Designing an antibody Fv against a DUF3143 protein

An aspartate, perched beside a glycine on a short loop between two strands, is the landmark of this site on a DUF3143 domain-containing protein from Synechococcales. The structures and binding effects described here all come from computation, and none has been observed in an experiment.

Target sequence: MRALETWLADLGAVRSDQDACLWQWSQPLWSAQIRLDQEDLQVIWLQDGATSQRSFPYGLSRLDIEAAMRAGP

Starting Fv: VH: EVQLVQSGAEVKKPGASVKVSCKASGYTFTDFAIHWVRQAPGQGLEWIGGIRPYNGDAFYRRKFQGRVTMTADTSTSTVYMELSSLRSEDTAVYYCARVSEPSKLGFAYWGQGTLVTVSS VL: DVQVTQSPSSLSASVGDRVTITCRSSQSLTLRGILTVLSWYLHKPGKAPQLLIYEASKRASGVPDRFSGSGSGTDFTLTISSLQPEDFATYYCQQSKEFPLTFGQGTKVEIK

Here is the predicted structure of the unmutated complex.
Amino acid sequence: MRALETWLADLGAVRSDQDACLWQWSQPLWSAQIRLDQEDLQVIWLQDGATSQRSFPYGLSRLDIEAAMRAGP
Amino acid sequence: EVQLVQSGAEVKKPGASVKVSCKASGYTFTDFAIHWVRQAPGQGLEWIGGIRPYNGDAFYRRKFQGRVTMTADTSTSTVYMELSSLRSEDTAVYYCARVSEPSKLGFAYWGQGTLVTVSS
Amino acid sequence: DVQVTQSPSSLSASVGDRVTITCRSSQSLTLRGILTVLSWYLHKPGKAPQLLIYEASKRASGVPDRFSGSGSGTDFTLTISSLQPEDFATYYCQQSKEFPLTFGQGTKVEIK
């Protein structure tokens, strides 16, 4: 959990003041809402007035998760 | 201040085409998709589709696929929506719209609307 | 596709009345327990629609606090606590879960 939080912070994501498991990752053309769940990372992308979503098990490499998140919806 | 300014009203005959413009100002044009929504007389709001100006990628509601074309001109910060093979049921006010921020949903900014009348 | 349906289709009310409009979605609009993707608009003839509420319950900039939104999952409510003369309009809900973006059929609020 702490290593994941440090990794999200290093990517530039910001933790919610109201929910410690909820993070926002903002990019120029989209944003993501990220929840740290028990077994996986839940991602919701917001782009062009709509959403898409994906779940990433914590067993995946962080480079693979980052690449998938940057590819966007 | 964000503004979306649309072209003027149009009167068309069935079978013709119409091209409506939406000129954007007060923000970085390529940062936001522009959506199109219409309202026919006595009807509700209907989403038509949108376009991403940074790459010209357009996305359309299925019922308009094949009749609608959206384009963007970054040199003039203007989006166009062209609707072809017009029918009387295409009579409507057409709006362009944009979200408030890239990370937000819902359309905070709207053009003033363009009345398109299709009559024989 | 996601459909949203409003109730009632129309209503008559007087200035000062509390007005409640409902919106029901064919699919849950509460995504992963994180984000609820429903918006409300006010629309008057001859004018562009005006965003009132986003994320089910958040007021857009400049929207008076007599407007409030609530709900989650498939059921949502717009409430006007004390109707004002400028509030006689048609109201629309709109889902932002996926394309195509879809609006409710509208609720017309008329003067009694």

Numbering runs sequentially along each chain, with no antibody scheme applied. The aspartate is target D48, and heavy-chain A33, H35 and R52 gather around it. Heavy-chain L105 lies against target L46 and G49 through T51. Light-chain CDR-L1 covers the strands around target I44, while CDR-L3 hydrogen-bonds to target G49 and T51. This Fv is the current lead until a mutant betters it.

1. For heavy-chain R52G, the predicted verdict is neutral. The arginine, in CDR-H2, leans on target D48 and forms a salt bridge with it, whereas glycine keeps no lasting contact. The bridge may be worth little, as often happens when water competes for both charges. The current lead stays.

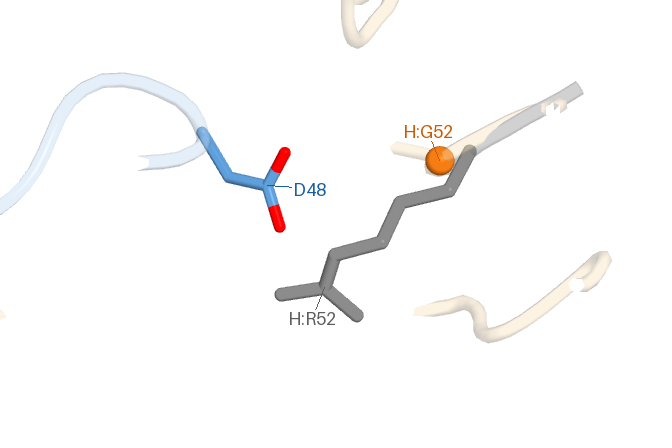
Heavy-chain R52G beside target D48, with the old side chain gray, the new one orange and the target blue. The close-ups each come from a single predicted structure, whose polar contacts are dashed; the discussion ignores those that don't recur across predictions.

2. If heavy-chain R52H is introduced, binding is expected to stay about the same. Histidine gives up the salt bridge and rests on target L29, while heavy-chain F59 picks up target D48. Heavy-chain L105 loses target T51, and light-chain S96 loses its hydrogen bond to target G49. The exchanges seem to cancel, and the swap is not kept.

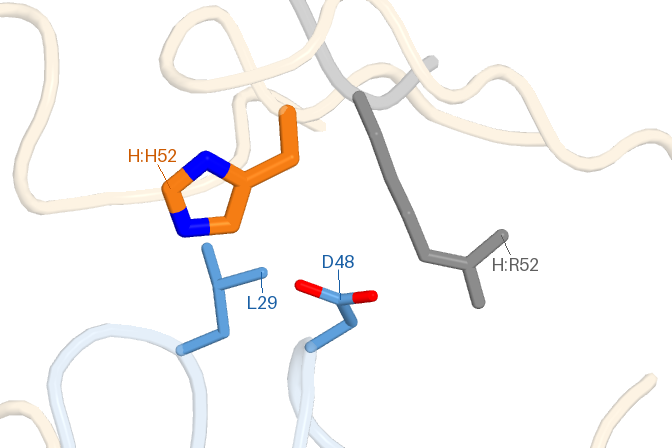
Heavy-chain R52H with target L29 and D48.

3. The modelled grip of the heavy-chain A33Y mutant loosens. This CDR-H1 alanine sits directly against target D48. The mutant cannot be placed reliably, so I can only infer that a tyrosine ring is too large for the space. Alanine stays.

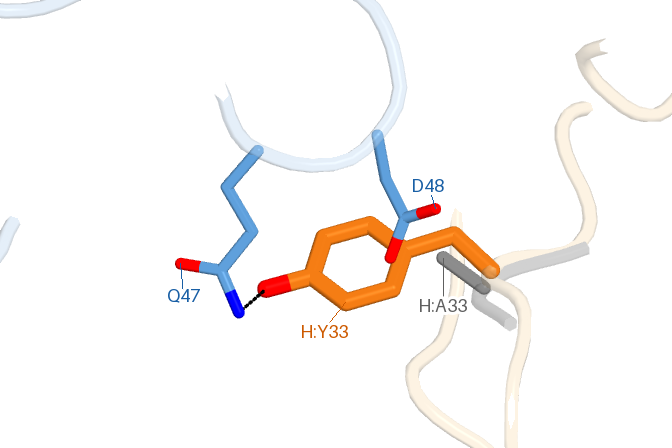
Heavy-chain A33Y with target Q47 and D48.

4. With heavy-chain P102Q, predicted affinity improves. The CDR-H3 proline only grazes target P28, L29 and L46, and glutamine only grazes target Q24. The new contacts are elsewhere: heavy-chain K104 meets target L46 and bonds backbone to backbone with target G49, which light-chain L101 also reaches, although light-chain R32 leaves target I44. Removing proline's constraint may let the loop settle differently. This mutant becomes the current lead.

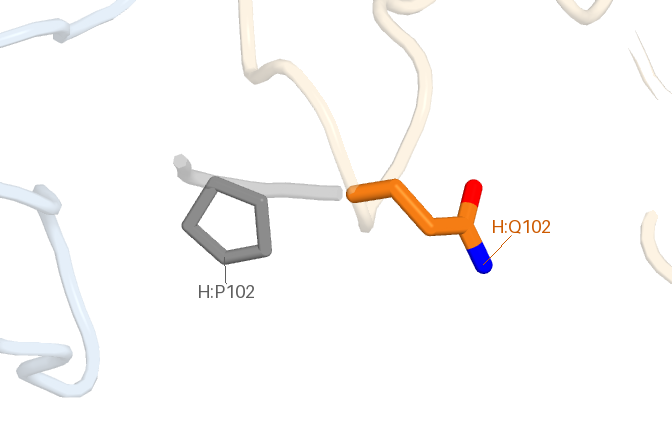
Heavy-chain P102Q, with the old binder laid onto the new pose.

5. In the modelled complex, heavy-chain L105A is an affinity-reducing swap. The CDR-H3 leucine nestles against target L46, G49 and A50, while alanine hardly reaches L46 and G49. New hydrogen bonds, from heavy-chain K104 to the target Q27 backbone and from light-chain R32 to target S55, apparently cannot repay the lost hydrophobic packing. Leucine stays.

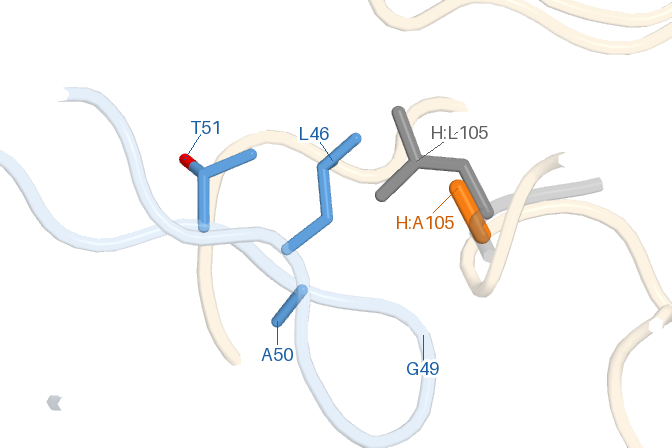
Heavy-chain L105A with target L46, G49, A50 and T51.

6. For heavy-chain R52H with light-chain R32T/L101D, the computed verdict is a large loss. In the current lead, these positions engage target D48, the target R35, Q42 and Q53 patch, and target G49, respectively. The mutant has no trustworthy pose to compare. R52H was tolerated earlier, so I suspect the light-chain swaps, perhaps the new carboxylate near target D48, but neither is isolated. None is kept.

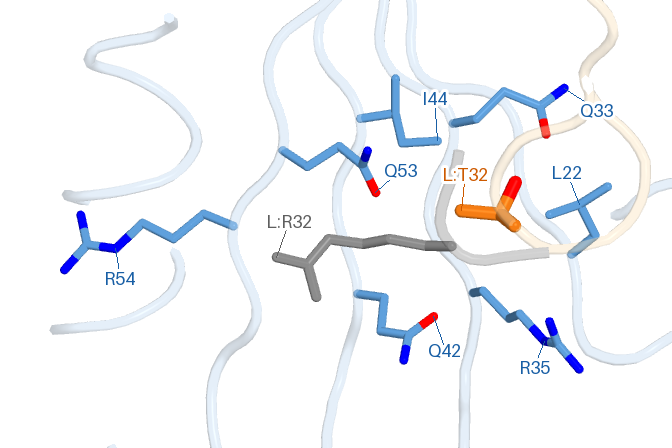
Light-chain R32T with target R35, Q42, I44, Q53 and their neighbours.

7. If heavy-chain H35N and light-chain V37S are introduced, binding is predicted to weaken. Histidine hydrogen-bonds to the target D48 backbone, but the shorter asparagine only brushes that residue. Light-chain position 37 is marginal to target T51 either way. The lost bond is the likelier cause, though the swaps are not separated, and both are dropped.

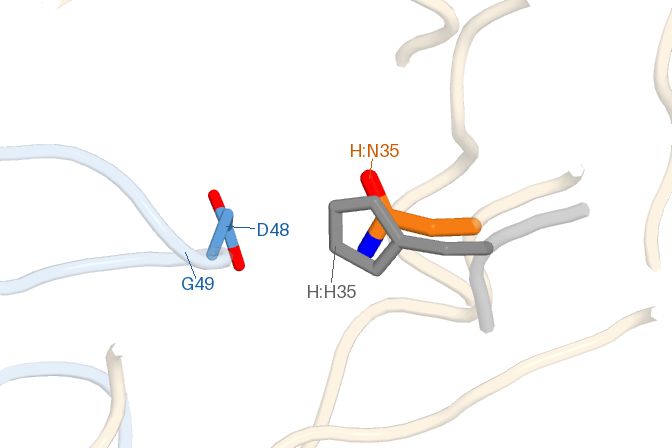
Heavy-chain H35N with target D48 and G49.

8. The predicted grip of the mutant carrying heavy-chain V99I and light-chain R32F tightens greatly. In CDR-L1, phenylalanine keeps the backbone hydrogen bond to target R35 and trades arginine's bonds to target Q42 and Q53 for broader packing across Q42, I44, Q53 and R54. A flat ring plausibly suits this strand surface. Heavy-chain position 99 remains at the fringe, and heavy-chain K104 and light-chain S96 and L101 lose contacts with target G49. The ring is the more visible change, but the gain belongs to the pair, which gives the new current lead.

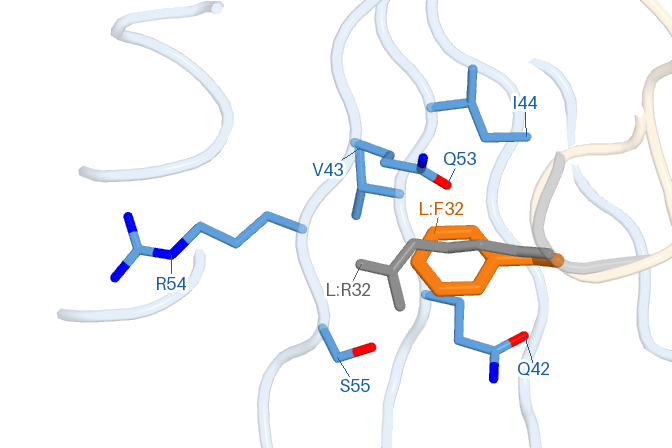
Light-chain R32F with target Q42 to I44 and Q53 to S55.

9. With heavy-chain D31S and light-chain L31I/F99Y, predicted affinity is maintained. Serine just skims target L29, where aspartate had no stable contact. Isoleucine covers target I44, T51 and Q53 as leucine does. In CDR-L3, tyrosine stays on target A50 and exchanges packing against target D48 for a hydrogen bond to its backbone, seemingly an even trade. The current lead stands.

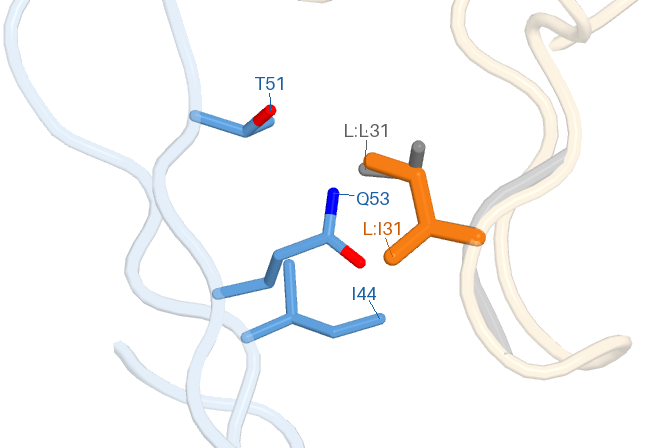
Light-chain L31I with target I44, T51 and Q53.

10. In the computed complex, heavy-chain L105I with light-chain K97S is a strongly affinity-reducing change. Isoleucine retains only glancing contact with leucine's patch of target L46 and G49 through T51, perhaps because it branches nearer the backbone. Serine keeps a hydrogen bond to target T51 but loses lysine's backbone-to-backbone pairing with it, though light-chain S96 gains a bond there. Either loss could matter, and neither swap is kept.

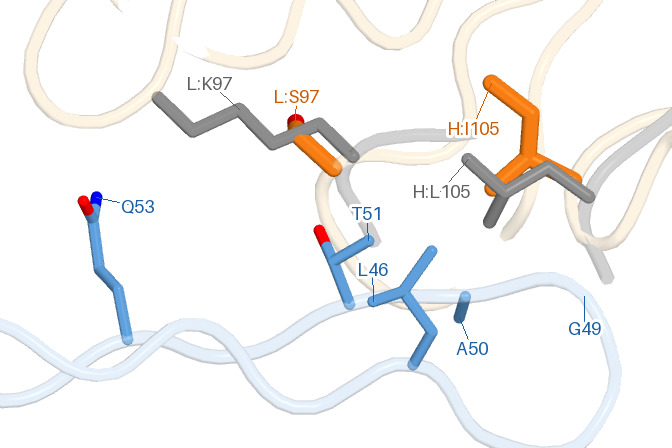
Heavy-chain L105I and light-chain K97S with target L46, G49 to T51 and Q53.

11. For light-chain L31I/F99Y, the predicted verdict is neutral. Isoleucine again reproduces leucine's contacts, and tyrosine again bonds to the target D48 backbone. Light-chain I34 slips off target L22 at no evident net cost. The current lead is unchanged.

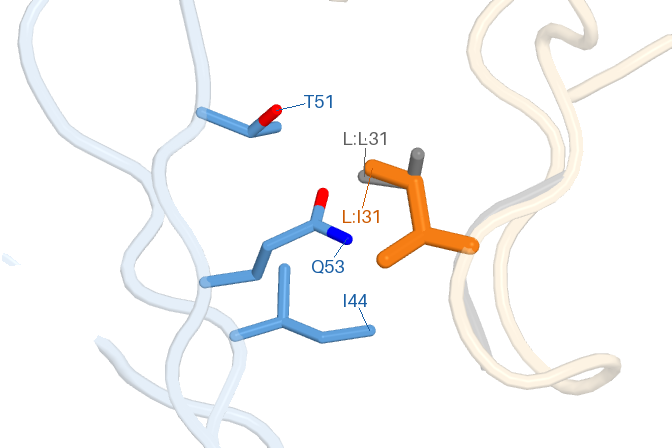
Light-chain L31I against target I44, T51 and Q53.

12. If heavy-chain F32L and light-chain L31I are introduced, binding is expected to hold about level. Neither side chain at heavy-chain position 32 engages the target steadily, and isoleucine keeps target I44, T51 and Q53. Heavy-chain L105 loses target T51, apparently a minor matter. Neither swap is adopted.

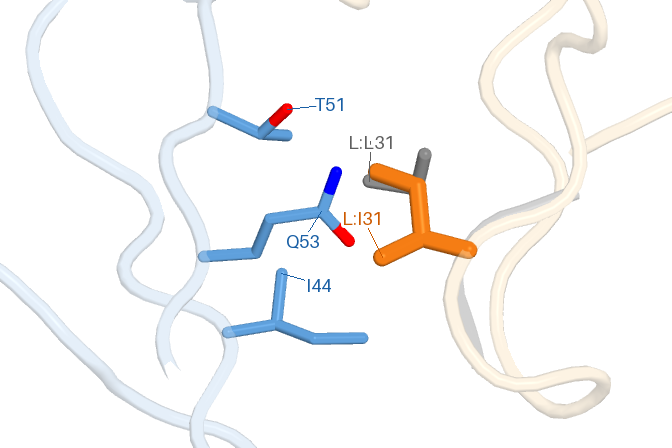
Light-chain L31I beside target I44, T51 and Q53.

13. With heavy-chain D31S and light-chain L31I, the modelled grip neither tightens nor loosens. Heavy-chain position 31 has no lasting contact before or after, and the light-chain packing is preserved. That patch seems to accept either leucine or isoleucine. The current lead stays.

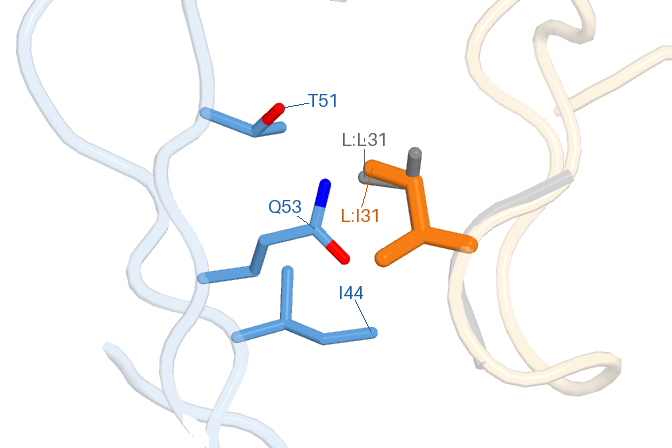
Light-chain L31I and nearby target I44, T51 and Q53.

14. With heavy-chain K104N/L105V and light-chain K97Y, predicted affinity worsens. Asparagine turns lysine's contact with target S31 into a hydrogen bond and reaches target L46. Tyrosine keeps the backbone bonds to target T51 and adds a bond to target Q53. Valine, however, falls short of leucine's patch, and light-chain L31 loses target T51. Lost packing probably outweighs the polar gains, and the mutant is set aside.

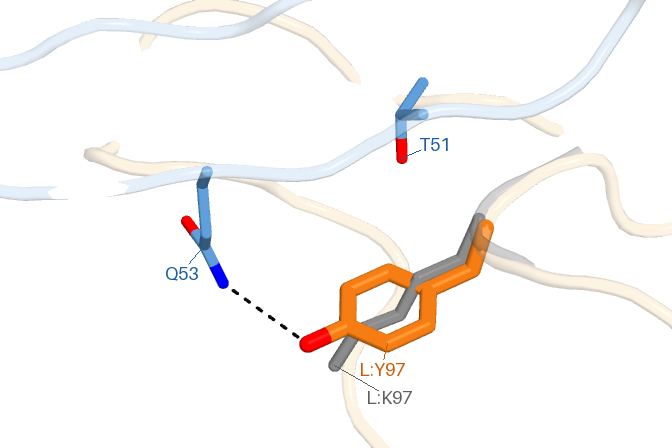
Light-chain K97Y with target T51 and Q53.

15. In the modelled complex, light-chain F32V/K97F sharply reduces affinity. Valine holds only target Q42 out of the ring's broad footprint and loses the backbone bond to target R35, while light-chain I34 leaves target I44. The new F97 still bonds to target T51, but without the backbone-to-backbone pairing. Both swaps may contribute, despite light-chain S96 regaining target G49. Neither is kept.

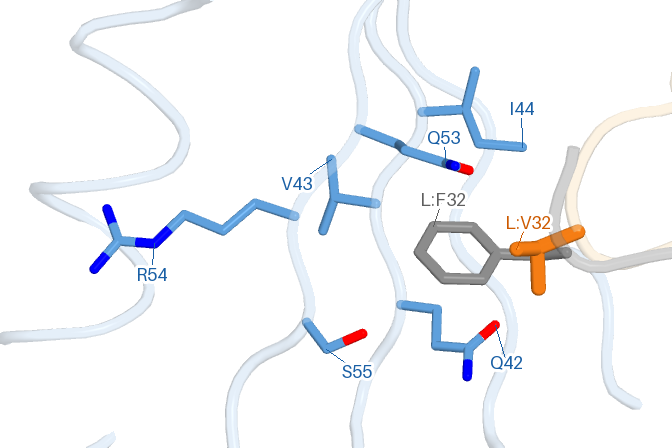
Light-chain F32V with target Q42 to I44 and Q53 to S55.

16. For heavy-chain R52H with light-chain I34M, the computed verdict is neutral. Histidine again trades the target D48 salt bridge for contact with target L29. Methionine keeps target L22, R35 and I44 and extends to target Q33 and I34. The wider contact brings no net gain, possibly because ordering a flexible side chain has a cost. The current lead stands.

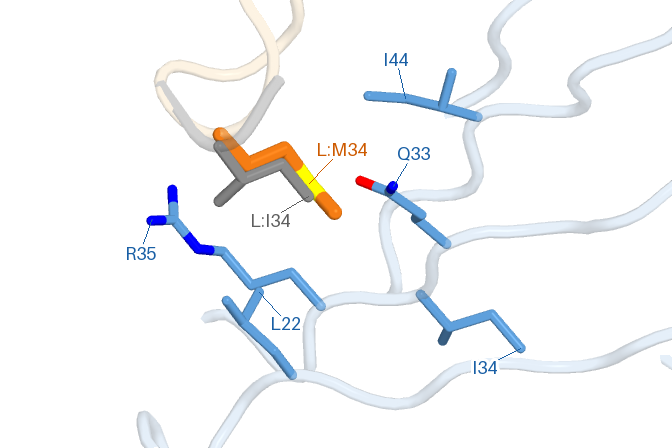
Light-chain I34M with target L22, Q33 to R35 and I44.

17. If light-chain F99Y is introduced alone, binding is predicted to stay about the same. The ring remains on target A50, and a hydrogen bond to the target D48 backbone replaces packing on that residue. The bond may only repay the cost of stripping water from the hydroxyl. The current lead is unchanged.

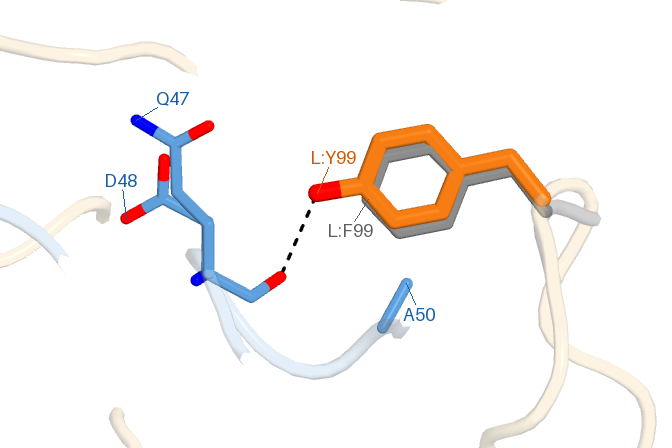
Light-chain F99Y with target Q47, D48 and A50.

18. The predicted grip of the mutant carrying heavy-chain F32L/S100E and light-chain F99Y tightens. Tyrosine makes its familiar bond, leucine now brushes target D48, and heavy-chain position 100 has no steady contact as serine or glutamate. Nearby, the heavy-chain A33 backbone bonds to target D48, heavy-chain I99 closes against that aspartate, and heavy-chain Q102 bonds to the target L29 backbone, while light-chain I34 leaves target L22. The effect looks indirect, perhaps a resettling of the heavy-chain loops. S100E is the only swap not seen before, but it may depend on the others. All three are carried forward.

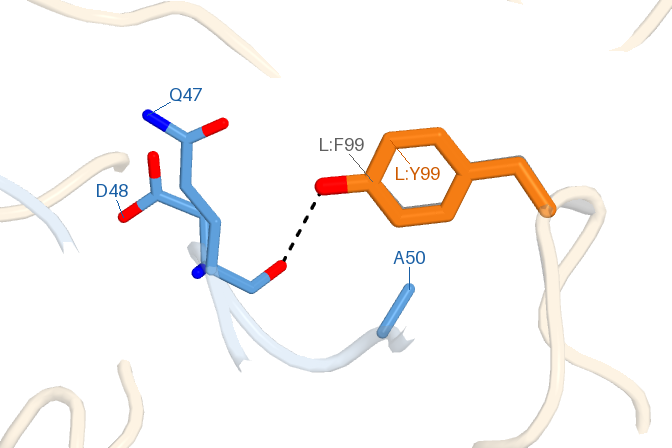
Light-chain F99Y beside target Q47, D48 and A50.

That last mutant is the best design overall, carrying heavy-chain F32L/V99I/S100E/P102Q and light-chain R32F/F99Y. It is predicted to bind far better than the starting Fv, and its interface is modelled with confidence.

Final Fv: VH: EVQLVQSGAEVKKPGASVKVSCKASGYTFTDLAIHWVRQAPGQGLEWIGGIRPYNGDAFYRRKFQGRVTMTADTSTSTVYMELSSLRSEDTAVYYCARIEEQSKLGFAYWGQGTLVTVSS VL: DVQVTQSPSSLSASVGDRVTITCRSSQSLTLFGILTVLSWYLHKPGKAPQLLIYEASKRASGVPDRFSGSGSGTDFTLTISSLQPEDFATYYCQQSKEYPLTFGQGTKVEIK

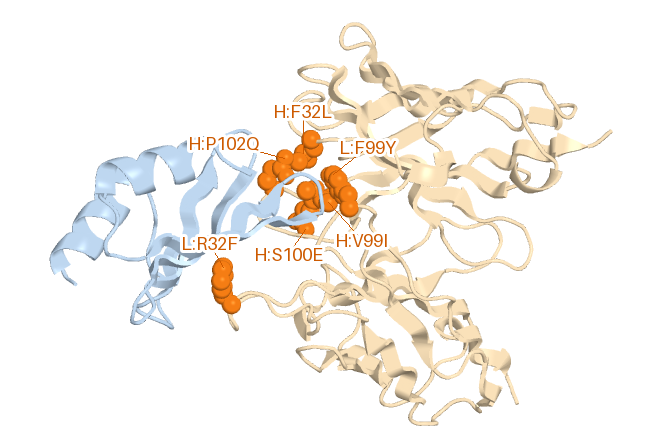
The final complex, with the target pale blue, the binder pale orange and the side chains that differ from the start as orange spheres.

The predictions favor a binder that fits closely around target D48 and bonds to its backbone. That means a small residue at heavy-chain 33, probably histidine at heavy-chain 35, and glutamine over proline at heavy-chain 102, which ends up bonding to target L29, S31 and D48. The salt bridge from heavy-chain R52 appears dispensable, and light-chain 99 accepts phenylalanine or tyrosine.

Along the strands, they favor well-shaped hydrophobic side chains: leucine at heavy-chain 105 against target L46, an aromatic ring at light-chain 32 across target Q42, I44 and Q53, and aliphatic residues at light-chain 31, 34 and 35 around target I44. Light-chain 96 and 97 are best left paired with the target T51 backbone. The clearest things to avoid are bulk at heavy-chain 33 and a shortened side chain at heavy-chain 105. On the evidence of combined swaps only, I would also avoid beta-branched residues at heavy-chain 105 or light-chain 32, and an acid at light-chain 101.